Ranked variants of an antibody Fv against a DUF190 domain-containing protein

The surface that this antibody Fv covered on its target, a DUF190 domain-containing protein, consisted of two helical stretches and an adjoining acidic loop. It mixed charged side chains with small nonpolar patches. All structures and outcomes described here were computed, and none was measured.

Target sequence: MRGFLVIFFTQQSRRHQGKMLGDWIVDLAKEMGLRGATLSTGIEGFGHTGRLHSSHFFEFADQPTEIRMAITEDESDRLFKRLEAEDFSVFFIKTPIEMGSVGKNTNGPHSA

Starting Fv: VH: QITLKESGPTLVKPTQTLTLTCTVSGFSLTDKNVHWIRQPPGKALEWLGVILTNGNAAYNAAFMSRLTITKDNSKNQVVLTMNNMDPVDTATYYCARHSSDFFGLAYWGQGTLVTVSS VL: DIQMTQSPSSLSASVGDRVTITCKASQDIFRFLAWYQQKPGKAPKLLIYDGTNRQTGVPDRFSGSGYGTDFTFTISSLQPEDIATYFCQQNFDLAFTFGQGTKLEIK

This is the structural model for those sequences.
């Protein structure tokens, strides 16, 4: 099945509507019924702004976070239209993928 | 205290350009989007567009050929410009903003009635 | 654009009555629906956000229910000060769209 890998890059300190932004994005993806989203927190790195993000300075450091999801074109279109309405910006990458399940006798949620 | 206030002309002749200013207070235009909505007399609300925190705008497709929304963050001003006004554009024009805690237009200006007639 | 169909367009009821207004979206908007009250000559006032949640300071007699495409707004016991026009609005997608409104009057 064709779709997109979408990765959002943000930091633990960024907040939206009383939540960490990464959690907010995962919650939105879950509500929209997207195939799934994984939040991960890095130990150290820098983003497109050039700021250092490191858990080694935990009192004042801002840990990098990534939200990854594999979604269909329609899901991606609906997700990005919803995010366009928000008053935050977030860096993303989006790349075409082929995705699916492999293995015999798998009765997925869509099996008859 | 969060406030929005629309200002500009109340009478415009057909074919003229309307310019309205929304002056905001109690928040920064770098933090919140501001929407423009209009309401013809006795009719439904129509969403016109939004100026985003990053300075880009999005528009209702019905108006995008003659509508421009800009802002000046340092002046706390959002400016709506609508070209080629017609009597059907007679309406009360509002600027509005969502809550900080949820997505609903919690803050509205008082509105300004713009009449388009000869 | 997502079309919002609101029903009825006008309604007449007595003080103390239960009033129900419905709103249907042309596609799934999940929870992203708001209800507004507008009195003559005034800006709209947000009553309900995210389909079901009352805005701060809104009396308990106002409620919203629904999810997805079908939404209901209820006034449990109509008061004289509730005379207004009521609008639903989807705020999932730009361009945001409003229902045509329901004008509520007292008999």

Residues are numbered sequentially along each chain, without an antibody numbering scheme. In the starting model, the light chain lay over the helices. Light-chain Phe30, Phe32 and Phe92 gathered around target Leu28, Met32, Arg78 and Arg82, while light-chain Arg31 formed a salt bridge with target Glu31. The heavy chain met the target mainly at Ala85, Glu86 and Asp87, where helix gave way to loop. Each mutant was made from the best design so far, the incumbent, and compared with it.

Heavy-chain T53L/F103P, in CDR-H2 and CDR-H3, was predicted to improve binding greatly and became the incumbent. Thr53 had rested against target Asp87, whereas leucine reached target Phe88, a more natural partner for a nonpolar side chain. Phe103 had lain against target Arg82 and Ala85, but proline only grazed target Gln17. Hydrogen bonds appeared from heavy-chain Asn33 to target Asp87 and from light-chain framework Tyr67 to target Glu31, while the losses included the salt bridge between heavy-chain Lys32 and target Asp87. Removing the bulky ring may have let the Fv settle differently, although neither swap was tested alone.

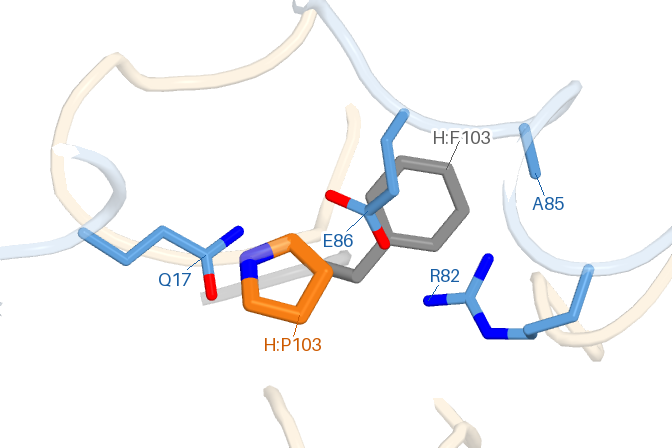
Heavy-chain F103P is shown near target Gln17, Arg82, Ala85 and Glu86, with the old side chain gray, the new one orange and target residues blue. Throughout, dashed lines are the polar contacts of just the one model drawn; the discussion ignores those that don't recur across predictions.

Light-chain N91I/F92L, in CDR-L3, ranked far worse and was dropped. Asn91 had made only glancing contact with target Arg82 and Ala85, but Phe92 had pressed against target Met32 and Arg82 and hydrogen-bonded to the latter through its backbone. The mutant could not be placed reliably on the target, so its contacts were unknown. Leucine may have been a poor substitute for a flat ring, which suits both methionine and arginine.

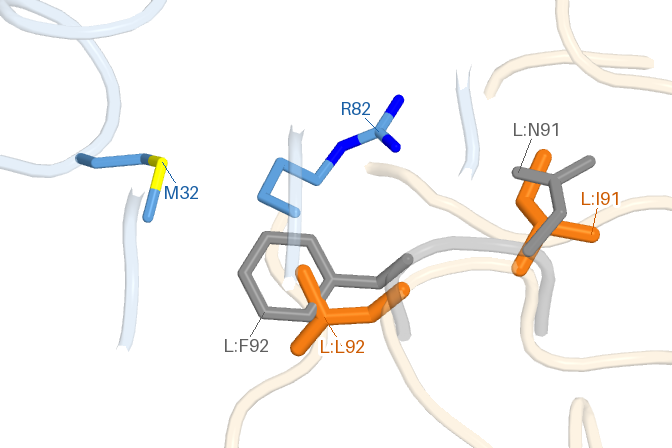
Light-chain N91I/F92L is laid onto the incumbent's pose beside target Met32 and Arg82.

With heavy-chain N33F/H98Q, in CDR-H1 and CDR-H3, predicted affinity was higher, and both swaps were carried forward. Asn33 had hydrogen-bonded to target Asp87 and the backbone of target Glu86; phenylalanine gave up those bonds and lay against the same residues. Gln98, like the histidine before it, scarcely reached target Ala85 and Asp87. Elsewhere, the backbone of light-chain Asn91 gained a hydrogen bond to target Arg82, and heavy-chain Leu53 came against target Asp87. Covering the loop may have been worth more than exposed hydrogen bonds, for which water competes.

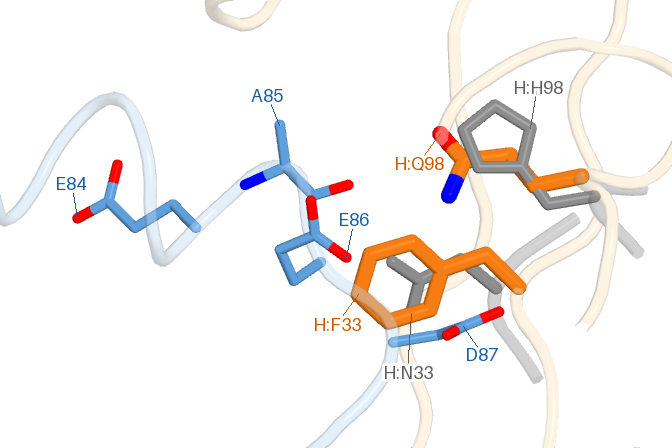
Heavy-chain N33F/H98Q is shown with target Glu84, Ala85, Glu86 and Asp87.

Heavy-chain F33G/P103K was expected to hurt binding badly, so the incumbent stayed. Glycine offered a backbone hydrogen bond to target Asp87 but none of the ring's packing. Where proline had hardly met the target, Lys103 formed a salt bridge with target Glu86 and a hydrogen bond to the backbone of target Ala85. It also brought its positive charge close to target Arg82. That repulsion, the missing ring or both may have outweighed the new bonds.

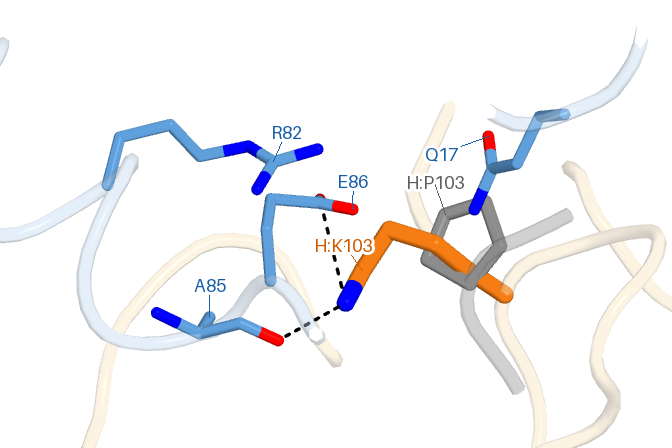
Heavy-chain P103K is shown among target Gln17, Arg82, Ala85 and Glu86.

The mutant combining heavy-chain F33Y with light-chain R31Y, in CDR-L1, was much less likely to bind, by the model, and yielded no dependable complex. Tyrosine could not supply the charge with which Arg31 had paired with target Glu31. The other swap added a hydroxyl to the ring that had covered target Glu86 and Asp87. Either change could have been responsible.

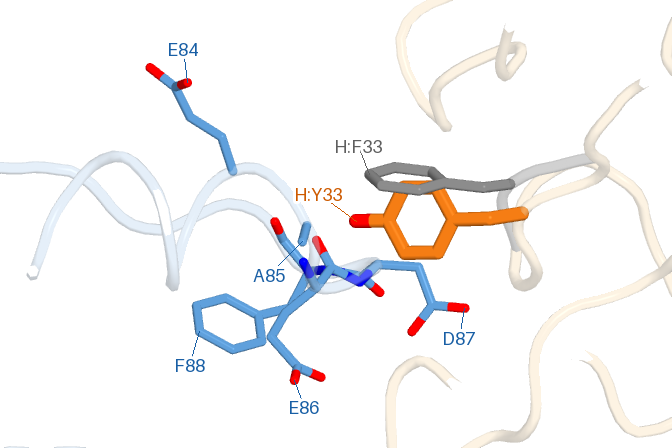
Heavy-chain F33Y is overlaid on the incumbent's pose with target residues Glu84 through Phe88.

Light-chain N91Q/F92L was predicted to impair binding severely. Both original residues had hydrogen-bonded to target Arg82 through their backbones, and Phe92 had also leaned on target Met32 and Arg82. The mutant's placement was uncertain. F92L had now fared poorly beside both a nonpolar and a polar neighbor, which cast suspicion on the loss of the ring, though both mutants also lacked Asn91.

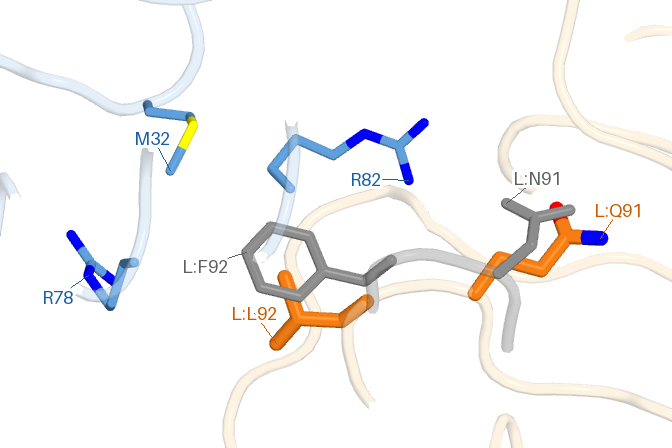
Light-chain N91Q/F92L is laid onto the incumbent's pose near target Met32, Arg78 and Arg82.

Heavy-chain F33Q/P103L ranked worse and was not kept. Gln33 stayed against target Asp87 but lost the ring's contact with target Glu86, while Leu103 settled against target Arg82, Ala85 and Glu86. Heavy-chain Gln98 gained a hydrogen bond to target Asp87, but heavy-chain Leu53 parted from target Phe88. The extra contact in CDR-H3 apparently did not repay the poorer coverage of the loop.

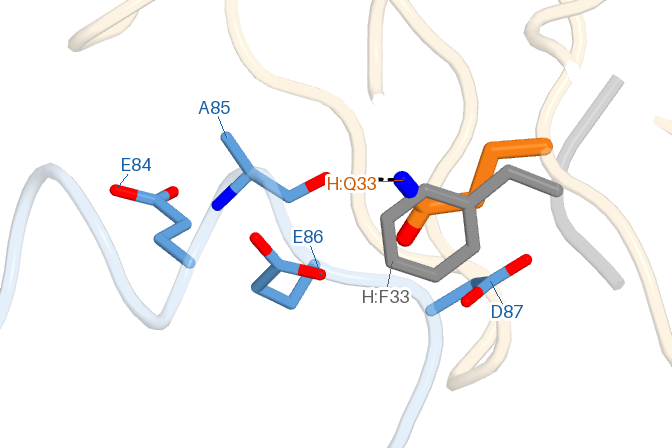
Heavy-chain F33Q is shown beside target residues Glu84 through Asp87.

Predicted affinity was far lower for light-chain D93P/L94Y, in CDR-L3. Asp93 had touched target Lys81 and Leu94 had sat on target Ala85, but no trustworthy arrangement emerged for their replacements. Proline may have distorted the backbone next to light-chain Phe92, or tyrosine may have been too large to sit so near the helix.

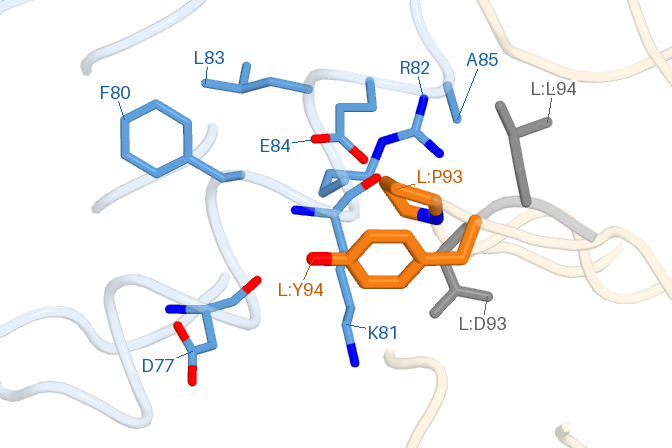
Light-chain D93P/L94Y is overlaid on the incumbent's pose with target Asp77 and Phe80 through Ala85.

Heavy-chain F102K/P103N, in CDR-H3, ranked far below the incumbent. Lys102 skimmed target Gln17 much as phenylalanine had, and Asn103 turned proline's faint contact with that residue into a hydrogen bond. Light-chain Tyr67 stopped packing against target Glu31, while heavy-chain Lys32 came against target Asp87. These modest changes did not explain so large a drop.

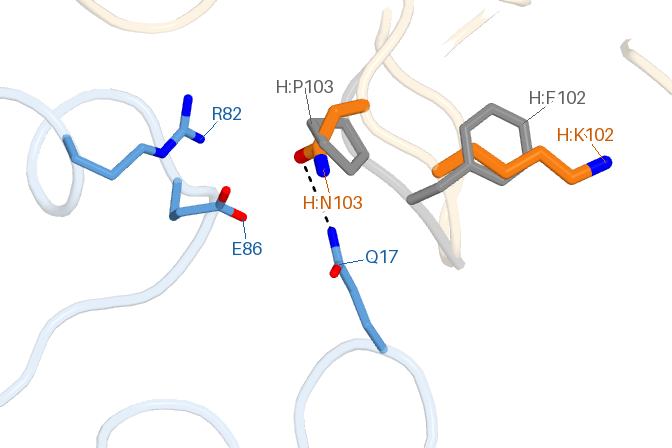
Heavy-chain F102K/P103N is shown with target Gln17, Arg82 and Glu86.

Light-chain R31N/F32I, in CDR-L1, was expected to hurt binding greatly. Arg31 had provided the salt bridge to target Glu31, and Phe32 had spanned target Leu28 and Arg82. The model could not settle on a position for this mutant. A short neutral amide and a branched aliphatic side chain probably could not reproduce the charge pairing and the broad aromatic contact.

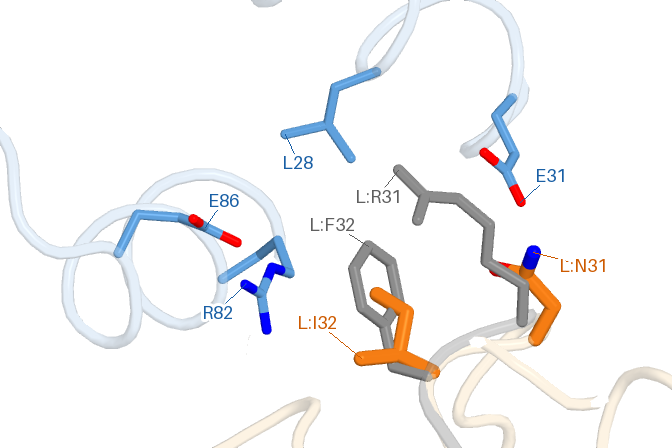
Light-chain R31N/F32I is laid onto the incumbent's pose beside target Leu28, Glu31, Arg82 and Glu86.

Heavy-chain F33Y together with light-chain F92Y made binding much less likely, by the model. Each swap merely added a hydroxyl, one to the ring on target Glu86 and Asp87 and the other to the ring on target Met32 and Arg82, yet the complex was no longer predicted with confidence. At least one site may have lacked the room or a hydrogen-bonding partner for that group.

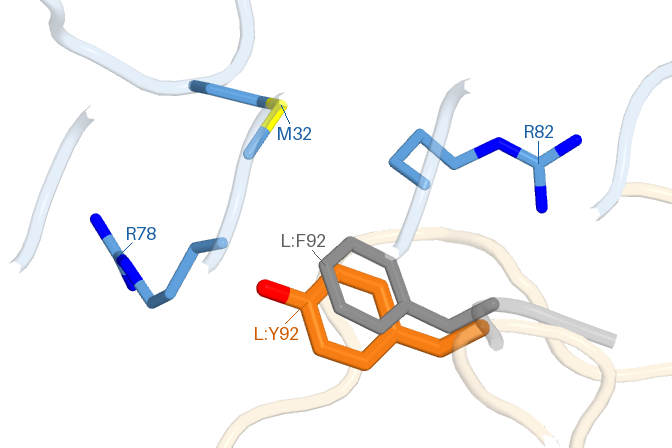
Light-chain F92Y is overlaid on the incumbent's pose with target Met32, Arg78 and Arg82.

Light-chain R31Y/L94R was predicted to impair binding sharply. It removed the charge facing target Glu31 and put a long, charged side chain where leucine had covered target Ala85. Its own contacts could not be read reliably. Every mutant lacking light-chain Arg31 or Leu94 had fared poorly, suggesting that both mattered, although another swap was always present.

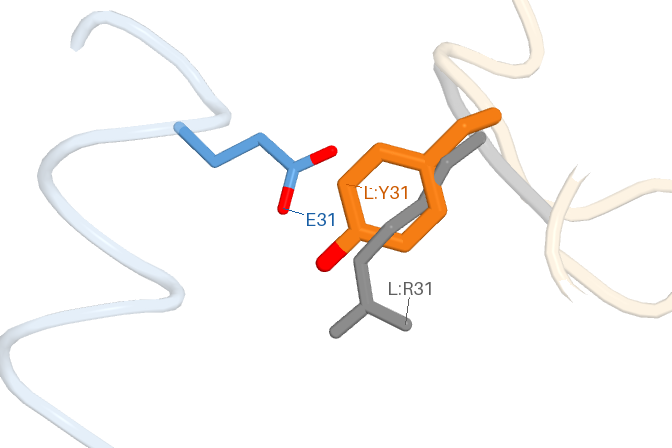
Light-chain R31Y is laid onto the incumbent's pose next to target Glu31.

Heavy-chain F33W/D101N, in CDR-H1 and CDR-H3, ranked much worse. Tryptophan kept the contacts with target Glu86 and Asp87 and added target Ala85, but heavy-chain Leu53 lost its hold on target Asp87 and Phe88. Asn101 remained peripheral, brushing target Gly18 as well as the Gln17 that aspartate had grazed. The larger ring may have crowded Leu53 away from the loop, though an effect of the lost charge could not be excluded.

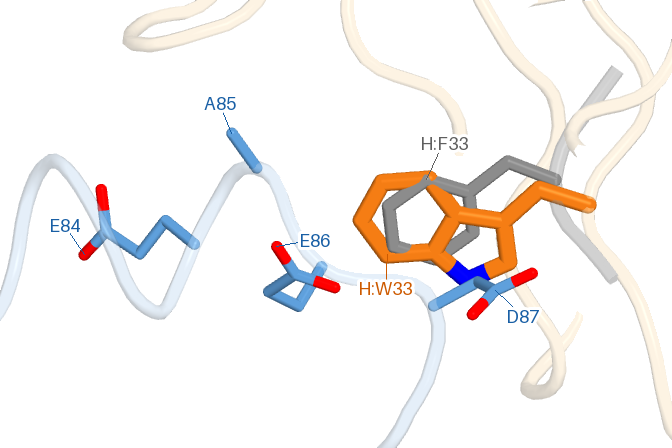
Heavy-chain F33W is shown with target Glu84, Ala85, Glu86 and Asp87.

For light-chain F30W/F32I, in CDR-L1, predicted affinity was much lower. Phe30 had rested on target Met32, and Phe32 on target Leu28 and Arg82. With one ring enlarged and the other removed, no credible placement was found. The result echoed the earlier mutant carrying F32I and was consistent with a need for that ring, without clearing the tryptophan.

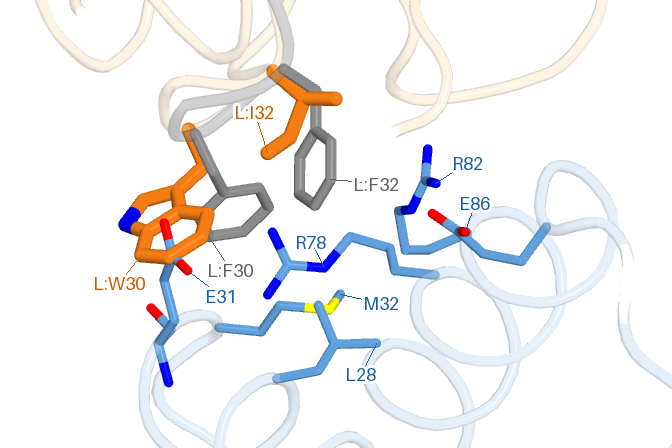
Light-chain F30W/F32I is overlaid on the incumbent's pose with target Leu28, Glu31, Met32, Arg78, Arg82 and Glu86.

Heavy-chain F33M with light-chain D93E was expected to help binding, and this mutant became the incumbent. Where phenylalanine had covered target Glu86 and Asp87, Met33 lay against target Ala85 and Glu86 and made a backbone hydrogen bond to target Asp87. Glu93 kept aspartate's charge and its contact with target Lys81. Heavy-chain Gln98 gained a hydrogen bond to the backbone of target Ala85, and heavy-chain Lys32 again met target Asp87. Flexible methionine may have followed the loop better than a rigid ring, but the credit belonged to the pair.

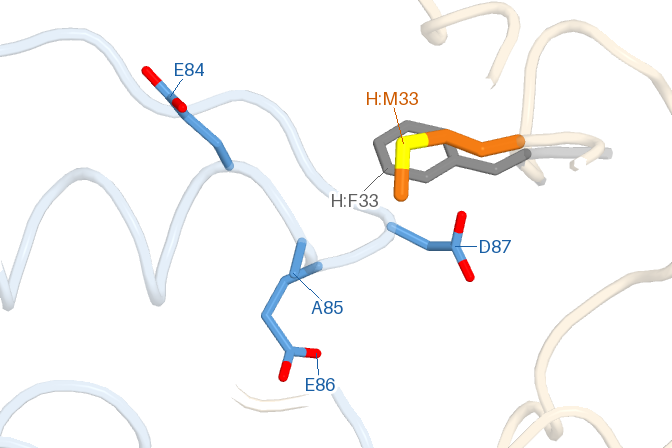
Heavy-chain F33M is shown beside target residues Glu84 through Asp87.

Heavy-chain P103H with light-chain F96M, in CDR-L3, ranked far worse and left the incumbent in place. Pro103 had only skirted target Gln17, while Phe96 had sat against target Ala85. The mutant's orientation was too uncertain to assign contacts. Renewed bulk in CDR-H3 or poorer coverage of the alanine could have caused the drop.

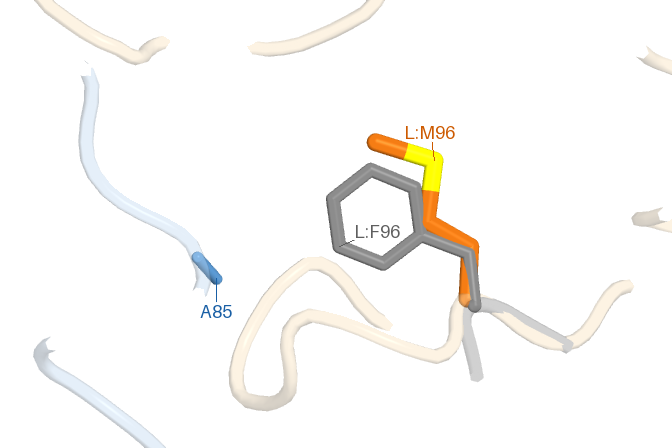
Light-chain F96M is laid onto the incumbent's pose next to target Ala85.

The best design overall carried heavy-chain N33M/T53L/H98Q/F103P and light-chain D93E. It ranked far better than the start, and its interface was predicted with confidence.

Final Fv: VH: QITLKESGPTLVKPTQTLTLTCTVSGFSLTDKMVHWIRQPPGKALEWLGVILLNGNAAYNAAFMSRLTITKDNSKNQVVLTMNNMDPVDTATYYCARQSSDFPGLAYWGQGTLVTVSS VL: DIQMTQSPSSLSASVGDRVTITCKASQDIFRFLAWYQQKPGKAPKLLIYDGTNRQTGVPDRFSGSGYGTDFTFTISSLQPEDIATYFCQQNFELAFTFGQGTKLEIK

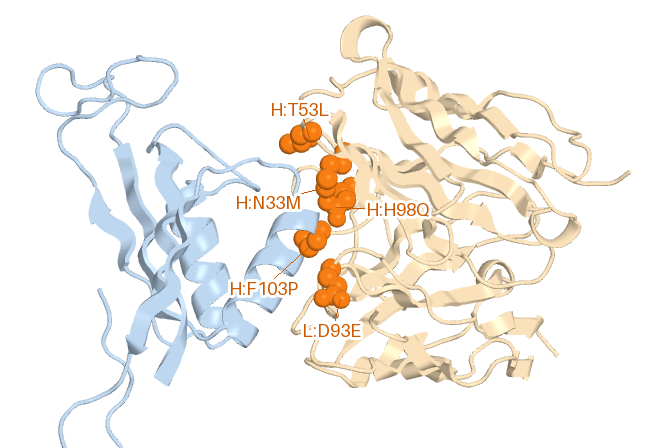
The whole final complex is shown with the target pale blue, the binder pale orange and side chains that differ from the start as orange spheres.

Over the target's helices, the predictions favored phenylalanines at light-chain positions 30, 32 and 92, covering target Leu28, Met32, Arg78 and Arg82. They also favored a positive light-chain Arg31 opposite target Glu31, supported by light-chain Tyr67, and retaining light-chain Asn91 by target Arg82. The best designs had an acidic residue at light-chain position 93 beside target Lys81, and nonpolar light-chain Leu94 and Phe96 around target Ala85. Every mutant that changed the light chain beyond the conservative D93E ranked far worse.

At the target's loop, the predictions favored nonpolar side chains of moderate size despite the acidic surroundings: methionine, or else phenylalanine, at heavy-chain position 33, and leucine at heavy-chain position 53 reaching target Phe88. These went with heavy-chain Gln98, bonded to the target backbone, and a compact heavy-chain Pro103. The rankings argued against glycine, glutamine, tyrosine or tryptophan at heavy-chain position 33, and against larger or polar residues at heavy-chain position 103, even when they added contacts. Because the swaps always came in pairs, each preference for a single position remained an inference.